The starting design is a 72-residue helical minibinder, and its target is a MerR family transcriptional regulator from the Terrabacteria group.

Target sequence: MAEPQDANVISVTITDWIVDDVSDQPRYAISVVAARCGVRVSTVRRYEEWGLVEPTRTGPRRLYSEADIDRVLRVRRLVDDLGVNLAGAAAVLHLRKQVIALRREMQSLRDELDR

Starting binder: PSKLEESLANAIKAMEEVIENGLTEEGKDNLTQALLNFVEESAKDPSMTAEEASKILDDIRKTVIKEVRKKN

Predicted structure:
């Protein structure tokens, strides 16, 4: 990761997994997600089965958001970069959430102590 | 030492710096990044399970919270 999104020179690698400015509005059918991400529909369904992406039901259809597309791309990169299977990808995503939760807990503590 | 061992040592060092210097933005960022690197190395190394990595993260969390509160 070479370039931060903010003007701050401190790394924003942790924010790669929390994207506040990416729409979570469900818009896309699974075939569009697969095409956008360069994967097969079956790959998107496997990610869904492992809880790595969760489409929104809108009427009779399951629709995906831009945030879901970003998540599929991140899972693909994780599998490619680390060489893990989907169980391993799920584990890494869980562990990364644990680290992010610690970051938030440290911020909360700092706020508490500054009072 | 292995990449996993180095990553854990780096995380412990970052934790110690947070405890010593307090919860500065730089300290929180450095510890977070070191822990993310540790998670990555744990996924690559078959000698550590996800459950073991999770326990290490929880132990670091508890230590940081405890020691920062203690110094305040």
């Amino acid at each position: 990761m070479a370039e931060p999104q903010d003007a701050n020179v401190i790394s924003v690698t942790i924010t790669d997994w929390i994207v506040d400015d990416v729409s979570d509005q469900p818009r896309y059918a699974i075939s569009v997600v697969a095409a956008r991400c360069g994967v097969r529909v079956s790959t998107v369904r496997r990610y869904e089965e492992w809880g790595l992406v969760e489409p929104t039901r809108t009427g009779p259809r399951r629709l995906y958001s831009e945030a879901d597309i970003d998540r599929v791309l991140r899972v693909r990169r994780l599998v490619d970069d680390l060489g893990v299977n989907l169980a391993g990808a799920a584990a890494v995503l869980h562990l990364r959430k644990q680290v992010i939760a610690l970051r938030r807990e440290m911020q909360s503590l700092r706020d508490e102590l500054d009072r | 030492p292995s990449k996993l061992e180095e990553s854990l040592a780096n995380a412990i060092k970052a934790m110690e710096e947070v405890i010593e210097n307090g919860l500065t933005e730089e300290g929180k960022d450095n510890l977070t990044q070191a822990l993310l690197n540790f998670v990555e190395e744990s996924a690559k190394d078959p000698s550590m399970t996800a459950e073991e990595a999770s326990k290490i993260l929880d132990d670091i969390r508890k230590t940081v919270i405890k020691e920062v509160r203690k110094k305040n």

All structures and binding effects described here are computed, and none is measured.

The binder lays its second and third helices along a target helix. Binder Leu35, Val39 and Leu57 cover the target's Val92, Leu95 and Val99, while binder Leu23, Leu31 and Val64 gather around target Met106. Salt bridges reach target Arg103, Glu105 and Glu112. Throughout, residues numbered 22 to 72 belong to the binder, and all others named belong to the target.

## Trial 1: positions 31, 35, 57 and 69

Leu31→Ile and Leu35→Ile reshape side chains touching target Met106 and Val99. Leu57→Lys replaces a contact with Leu95, Gln98 and Val99, and Arg69→Trp removes the partner of Glu112. Following these substitutions, the complex is predicted to be far less stable. No reliable pose emerges. Burying a lysine in a hydrophobic patch is one plausible cause.

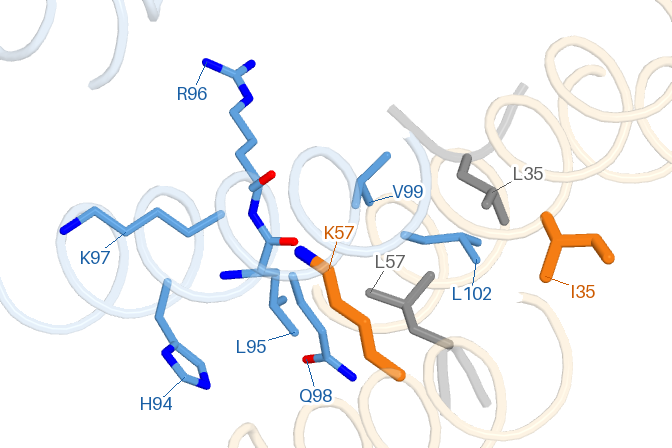
Leu57→Lys and Leu35→Ile, superimposed on the earlier pose near Leu95 and Val99, with old side chains gray, new ones orange and target residues blue. Only one of the repeated predictions is pictured each time, with dashes for its possible hydrogen bonds; the description keeps to bonds found in a majority of the models.

## Trial 2: positions 23, 28 and 58

Leu23→Asn changes a loop residue resting on target Met106, Leu109 and Arg110. Lys28→Asp reverses a charge beside Arg103, and Asp58→Leu alters a marginal contact with Gln98. Against the running best, predicted binding is far worse. Asn23 makes hydrogen bonds and Asp28 pairs with Arg110, but binder Glu25 loses its bridge to Arg103. The new polar contacts may not repay the lost hydrophobic cover.

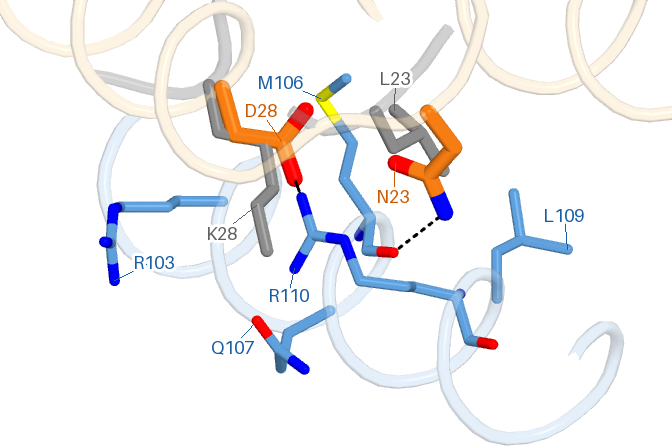
Lys28→Asp and Leu23→Asn near target Arg103, Met106 and Arg110.

## Trial 3: positions 43 and 72

Ala43→Leu enlarges a residue that grazes target Leu82, Val84 and Val92, and Asn72→Met changes the chain end beside Leu113. In this variant, modelled recognition of the target is poorer. Leu43 now presses against those neighbours, and Met72 keeps the Leu113 contact. The contacts do not explain the decline.

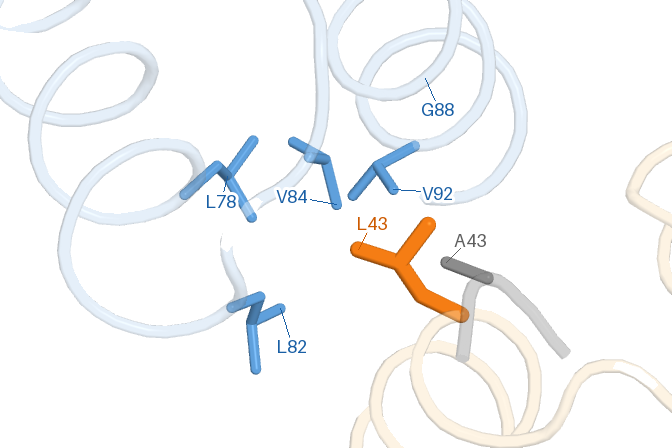
Ala43→Leu among target Leu82, Val84 and Val92.

## Trial 4: positions 23, 53, 57 and 69

Leu23→Asn and Leu57→Asn put amides where leucines cover target Met106 and Leu95, respectively. Ala53→Tyr also faces Leu95, and Arg69→Tyr removes the bridge to Glu112. The variant is expected to bind far less strongly. It cannot be placed with confidence, perhaps because both hydrophobic patches lose a leucine together.

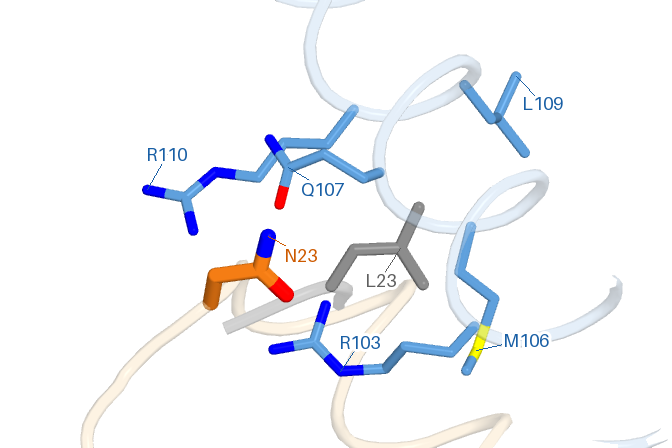
Leu23→Asn, superimposed on the earlier pose near target Met106, Leu109 and Arg110.

## Trial 5: positions 29, 32 and 61

Asp29→Gly and Arg61→Asn remove the charges paired with target Arg103 and Glu105, while Thr32→Tyr enlarges a residue against Ile14 and Arg103. The resulting complex is computed to be far less stable, and its geometry is uncertain. Lost salt bridges, a helix loosened by glycine and crowding by tyrosine could each contribute.

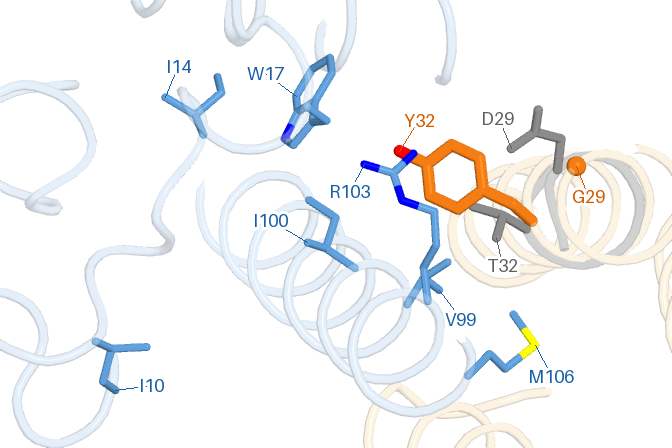
Thr32→Tyr and Asp29→Gly near target Ile14, Trp17 and Arg103.

## Trial 6: positions 36, 42, 43 and 57

Leu36→Ala shortens a contact with target Ile14, Arg96 and Val99. Ser42→Val and Ala43→Val alter light contacts near Leu95 and Val84, and Leu57→Asn makes a partner of Leu95 polar. Compared with the running best, binding is predicted to be far worse. There is no dependable pose, but losing both leucines probably strips cover from Val99.

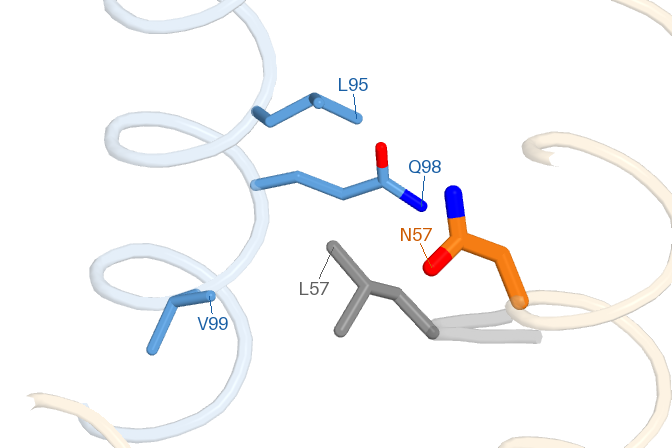
Leu57→Asn, superimposed on the earlier pose beside target Leu95, Gln98 and Val99.

## Trial 7: positions 25, 28 and 42

Glu25→Val gives up a bridge to target Arg103, Lys28→Met removes a positive charge near that arginine, and Ser42→Phe enlarges a residue just reaching Leu95. Predicted recognition of the target is better, and this variant becomes the running best.

Met28 lies against Arg103, Met106 and Gln107, Phe42 covers Val92 and Leu95, and Val25 makes little contact. Relief of charge repulsion and added hydrophobic burial are both plausible, though the trial cannot separate them.

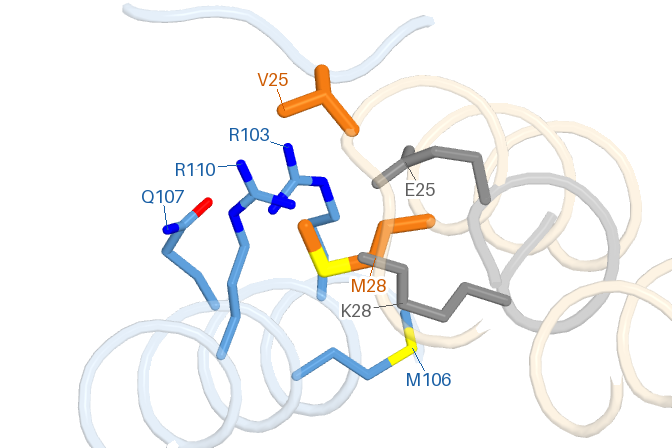
Lys28→Met and Glu25→Val beside target Arg103, Met106, Gln107 and Arg110.

## Trial 8: positions 25, 32, 33 and 65

Val25→Met and Gln33→Tyr change faint contacts with target Arg110 and Ile14. Thr32→Trp and Ile65→His replace residues resting on Arg103 and Glu105. This variant is predicted to bind less strongly. Met25 reaches Arg110, Trp32 adds Ile18 and His65 adds Leu109, but binder Met28 leaves Arg103 and Gln107. The added bulk may disturb existing packing.

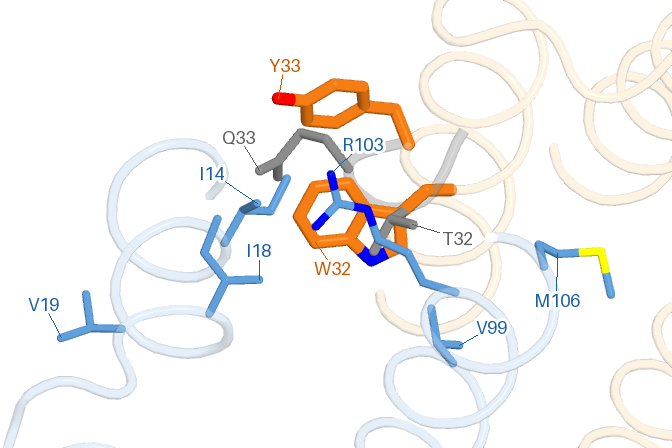
Thr32→Trp and Gln33→Tyr near target Ile14, Ile18 and Arg103.

## Trial 9: positions 24, 61, 65 and 69

Thr24→Glu adds a charge at a residue skimming target Arg110. Arg61→Lys and Ile65→Leu alter partners of Glu105, and Arg69→Lys alters the partner of Glu112. Following these substitutions, the modelled complex is about equally stable, so the running best stays. Glu24 pairs with Arg110 and Lys61 keeps its bridge, while Lys69 makes none. The gain and loss may cancel.

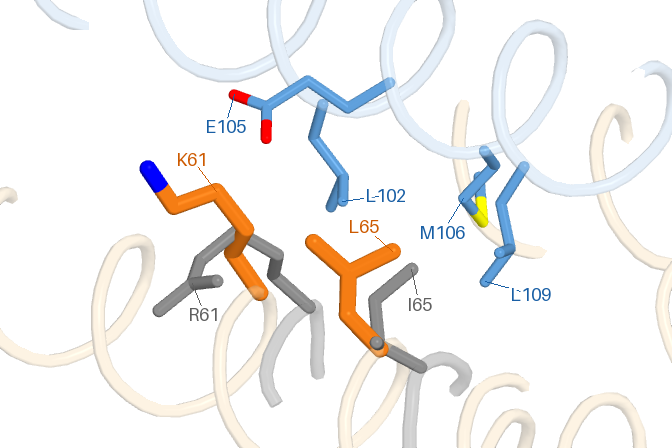
Arg61→Lys and Ile65→Leu along target Leu102, Glu105 and Met106.

## Trial 10: positions 35, 39 and 69

Leu35→Met and Val39→Ile vary the hydrophobic contacts with target Val99 and Leu95, and Arg69→Asp reverses the charge facing Glu112. Computed binding is roughly equivalent to that of the running best, which is retained. Met35 adds Leu102 and Ile39 adds Val92 and Arg96, while Asp69 loses the bridge. Either that bridge matters little or the extra packing offsets its loss.

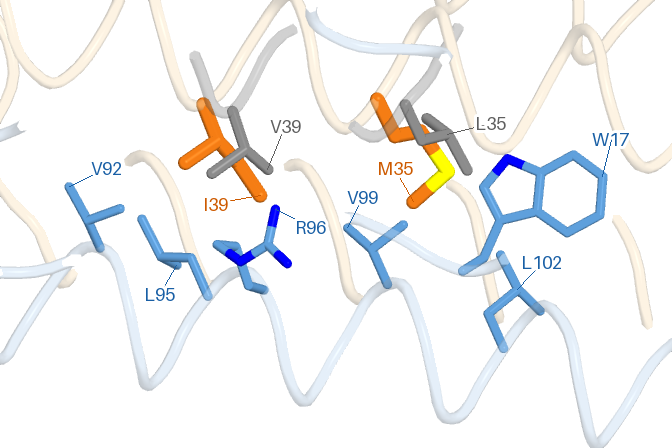
Val39→Ile and Leu35→Met against target Val92, Leu95, Val99 and Leu102.

## Trial 11: positions 65 and 69

Ile65→Lys replaces a residue lying against target Glu105, and Arg69→Lys changes the one bridging to Glu112. Predicted recognition is essentially unchanged, and neither substitution is kept. Lys65 pairs with Glu105, while Lys69 retains only its contact with Leu109. This end of the interface seems to accept different arrangements of charge.

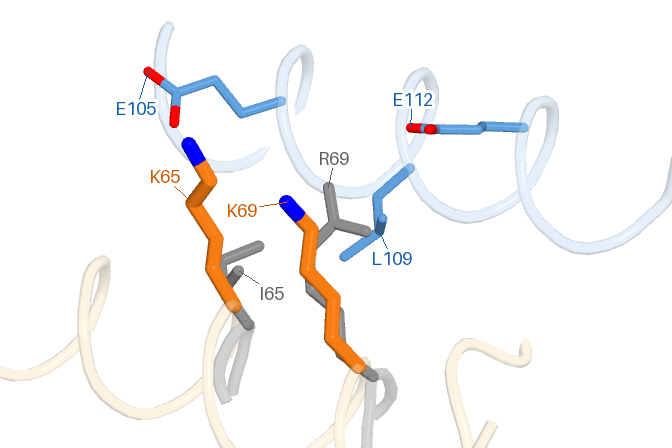
Ile65→Lys and Arg69→Lys facing target Glu105, Leu109 and Glu112.

## Trial 12: positions 24, 36, 44 and 46

Leu36→Ile reshapes a contact with target Trp17, Arg96 and Val99, and Lys44→Met removes a charge beside Leu82. Thr24→Ser lies at the fringe near Arg110, and Pro46→Asn changes a loop residue with no steady partner. The variant is expected to bind more strongly and becomes the running best.

Ile36 sits against Ile14 and Trp17, Met44 stays on Leu82, and binder Thr32 gains a hydrogen bond to Arg103. A closer fit around Trp17 and a nonpolar partner for Leu82 may help, but no substitution is tested alone.

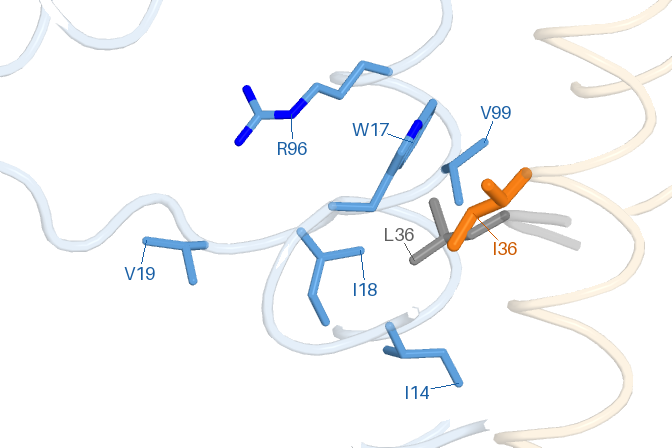
Leu36→Ile among target Ile14, Trp17, Arg96 and Val99.

## Trial 13: positions 25 and 58

Val25→Tyr and Asp58→Ser change residues that only brush target Arg110 and Gln98, respectively. Against the running best, predicted binding is better, and both are carried forward. Tyr25 now lies against Arg110, while Ser58 remains marginal. Aromatic rings pack well against arginine's flat charged group, which suggests a reason, although removing the aspartate could also matter.

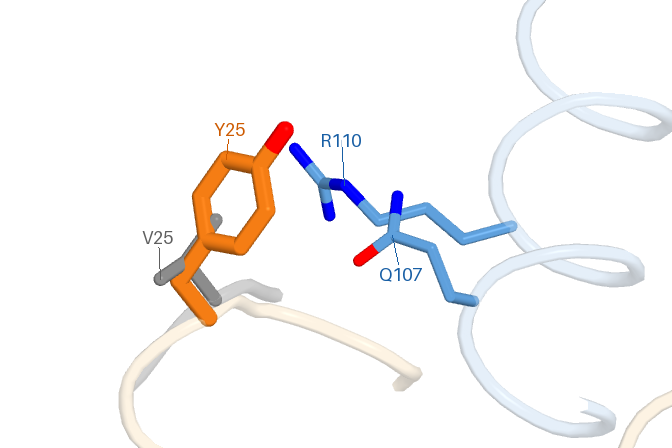
Val25→Tyr beside target Gln107 and Arg110.

## Trial 14: positions 39 and 57

Val39→Pro replaces a contact with target Trp17, Val92 and Leu95, and Leu57→Thr shortens one with Leu95 and Gln98. Modelled recognition is far poorer, with no trustworthy pose. Proline lacks the backbone NH that a helix needs, and threonine offers less hydrophobic surface, so either could undermine the packing around Leu95.

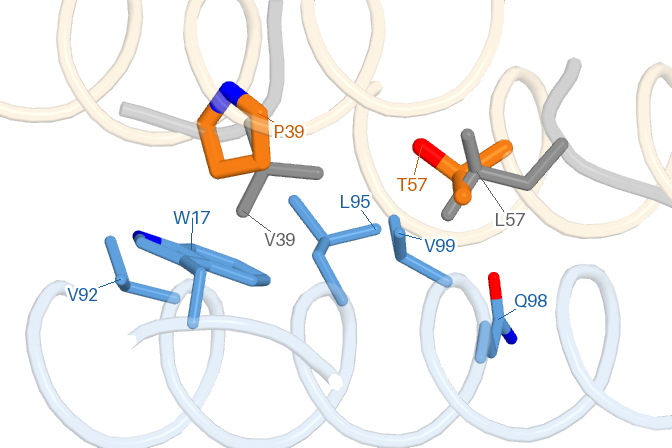
Val39→Pro and Leu57→Thr near target Trp17, Leu95 and Gln98.

## Trial 15: positions 28, 29, 36 and 44

Met28→Ile alters a contact with target Met106, Gln107 and Arg110, and Asp29→Trp removes a bridge to Arg103. Ile36→Val trims a partner of Ile14 and Trp17, and Met44→Phe faces Leu82. The variant is predicted to bind far less strongly. Ile28, Val36 and Phe44 keep those partners and Trp29 meets Ser11 and Ile14, but binder Thr32 loses its hydrogen bond to Arg103. Depriving that arginine of polar partners is a likely cost.

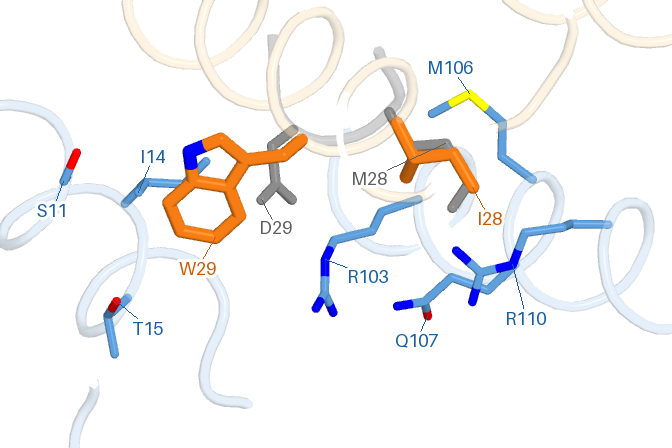
Met28→Ile and Asp29→Trp near target Ser11, Ile14, Arg103 and Met106.

## Trial 16: positions 50, 54 and 61

Ala50→Gly trims a slight contact with target Ala91 and Leu95, Ser54→Arg replaces a hydroxyl bonded to Gln98, and Arg61→Lys alters the partner of Glu105. Following these substitutions, the complex is predicted to be far less stable. Arg54 reaches His94 and Leu95 but keeps only the backbone hydrogen bond to Gln98. Lys61 holds its bridge and is tolerated in trial 9, so suspicion falls on the other two changes.

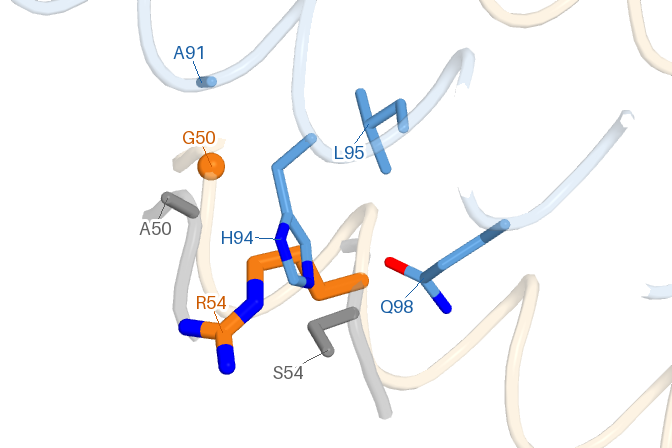
Ser54→Arg and Ala50→Gly beside target Ala91, His94, Leu95 and Gln98.

## Trial 17: positions 33, 43 and 54

Gln33→Tyr and Ala43→Phe enlarge residues touching target Ile14 and Val84, and Ser54→Thr adds a methyl group beside Gln98. Computed binding is far worse than for the running best. Phe43 packs widely, but Tyr33 leaves Ile14 and Thr54 loses the hydrogen bonding to Gln98. As may happen in trial 3, bulk at position 43 could wedge the surfaces apart.

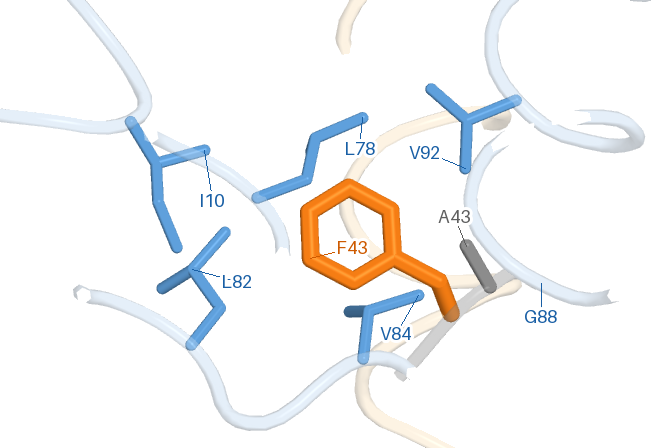
Ala43→Phe among target Ile10, Leu82, Val84 and Val92.

## Trial 18: positions 25, 50, 57 and 65

Tyr25→Ser removes the ring against target Arg110, and Ala50→Met extends a residue near Ala91. Leu57→Phe and Ile65→Trp put rings at contacts with Leu95 and Glu105. Predicted recognition is far poorer, and the binder finds no convincing placement. Phenylalanine is still hydrophobic, so shape may matter at position 57, although the other changes could be responsible.

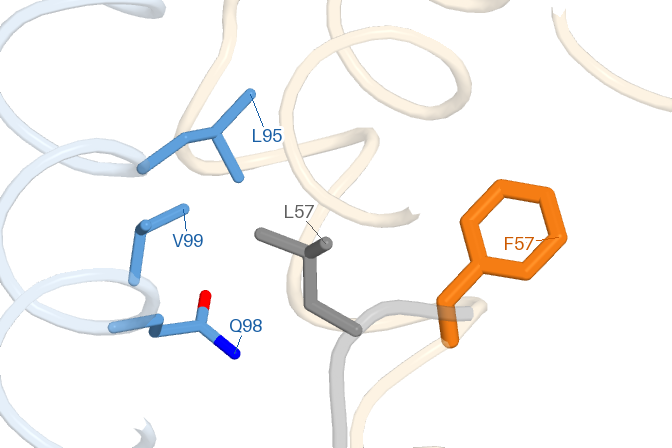
Leu57→Phe, superimposed on the earlier pose beside target Leu95, Gln98 and Val99.

## Trial 19: positions 29, 36, 54 and 69

Asp29→Ser, Ser54→Ala and Arg69→Met replace the polar partners of target Arg103, Gln98 and Glu112. Ile36→Met changes the contact with Ile14 and Trp17. The variant is expected to bind far less strongly. Those polar links disappear, and Met36 turns toward Arg96, Val99 and Ile100. Since earlier variants tolerate losing the Glu112 bridge, the other changes probably matter more.

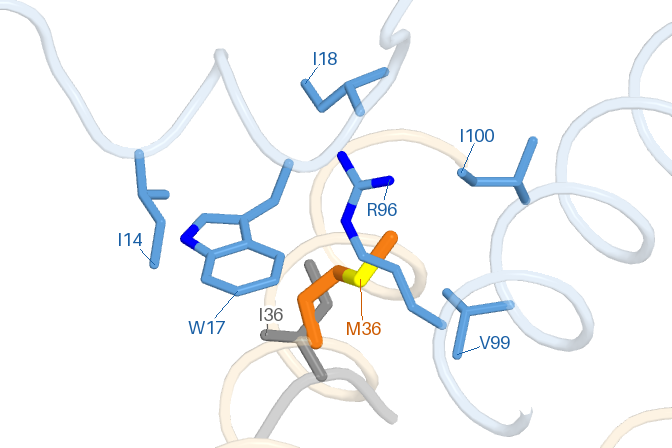
Ile36→Met among target Ile14, Trp17, Arg96, Val99 and Ile100.

## What this target wants

The best design overall comes from trial 13, and its predicted binding is far better than that of the start, with a confidently modelled interface. It carries Thr24→Ser, Glu25→Tyr, Lys28→Met, Leu36→Ile, Ser42→Phe, Lys44→Met, Pro46→Asn and Asp58→Ser.

Final binder: PSKLEESLANAIKAMEEVIENGLSYEGMDNLTQALINFVEEFAMDNSMTAEEASKILSDIRKTVIKEVRKKN

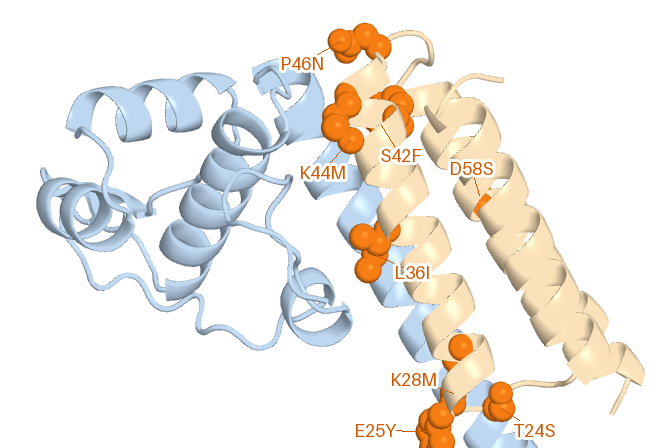
The final complex, with the target pale blue, the binder pale orange and side chains that differ from the start as orange spheres.

The predictions favor a continuous hydrophobic face. Binder Leu35, Val39, Phe42 and Leu57 cover the target from Ala91 to Val99, and Leu23 and an uncharged Met28 flank Met106. Ile36 meets Ile14 and Trp17, Met44 meets Leu82, and an aromatic ring at position 25 lies against Arg110.

They also favor small polar side chains at particular sites: Asp29 and Thr32 for target Arg103, and Ser54 for Gln98. Every variant that changes Asp29, Ser54 or Leu57 is predicted to bind far worse, though always alongside other substitutions. There is more freedom toward the binder's C terminus, where positions 61, 65 and 69 accept lysine.

The predictions argue against polar replacements for Leu23 or Leu57, proline or glycine within the contact helices, and bulky residues at positions 32 and 43, even when that bulk adds contacts.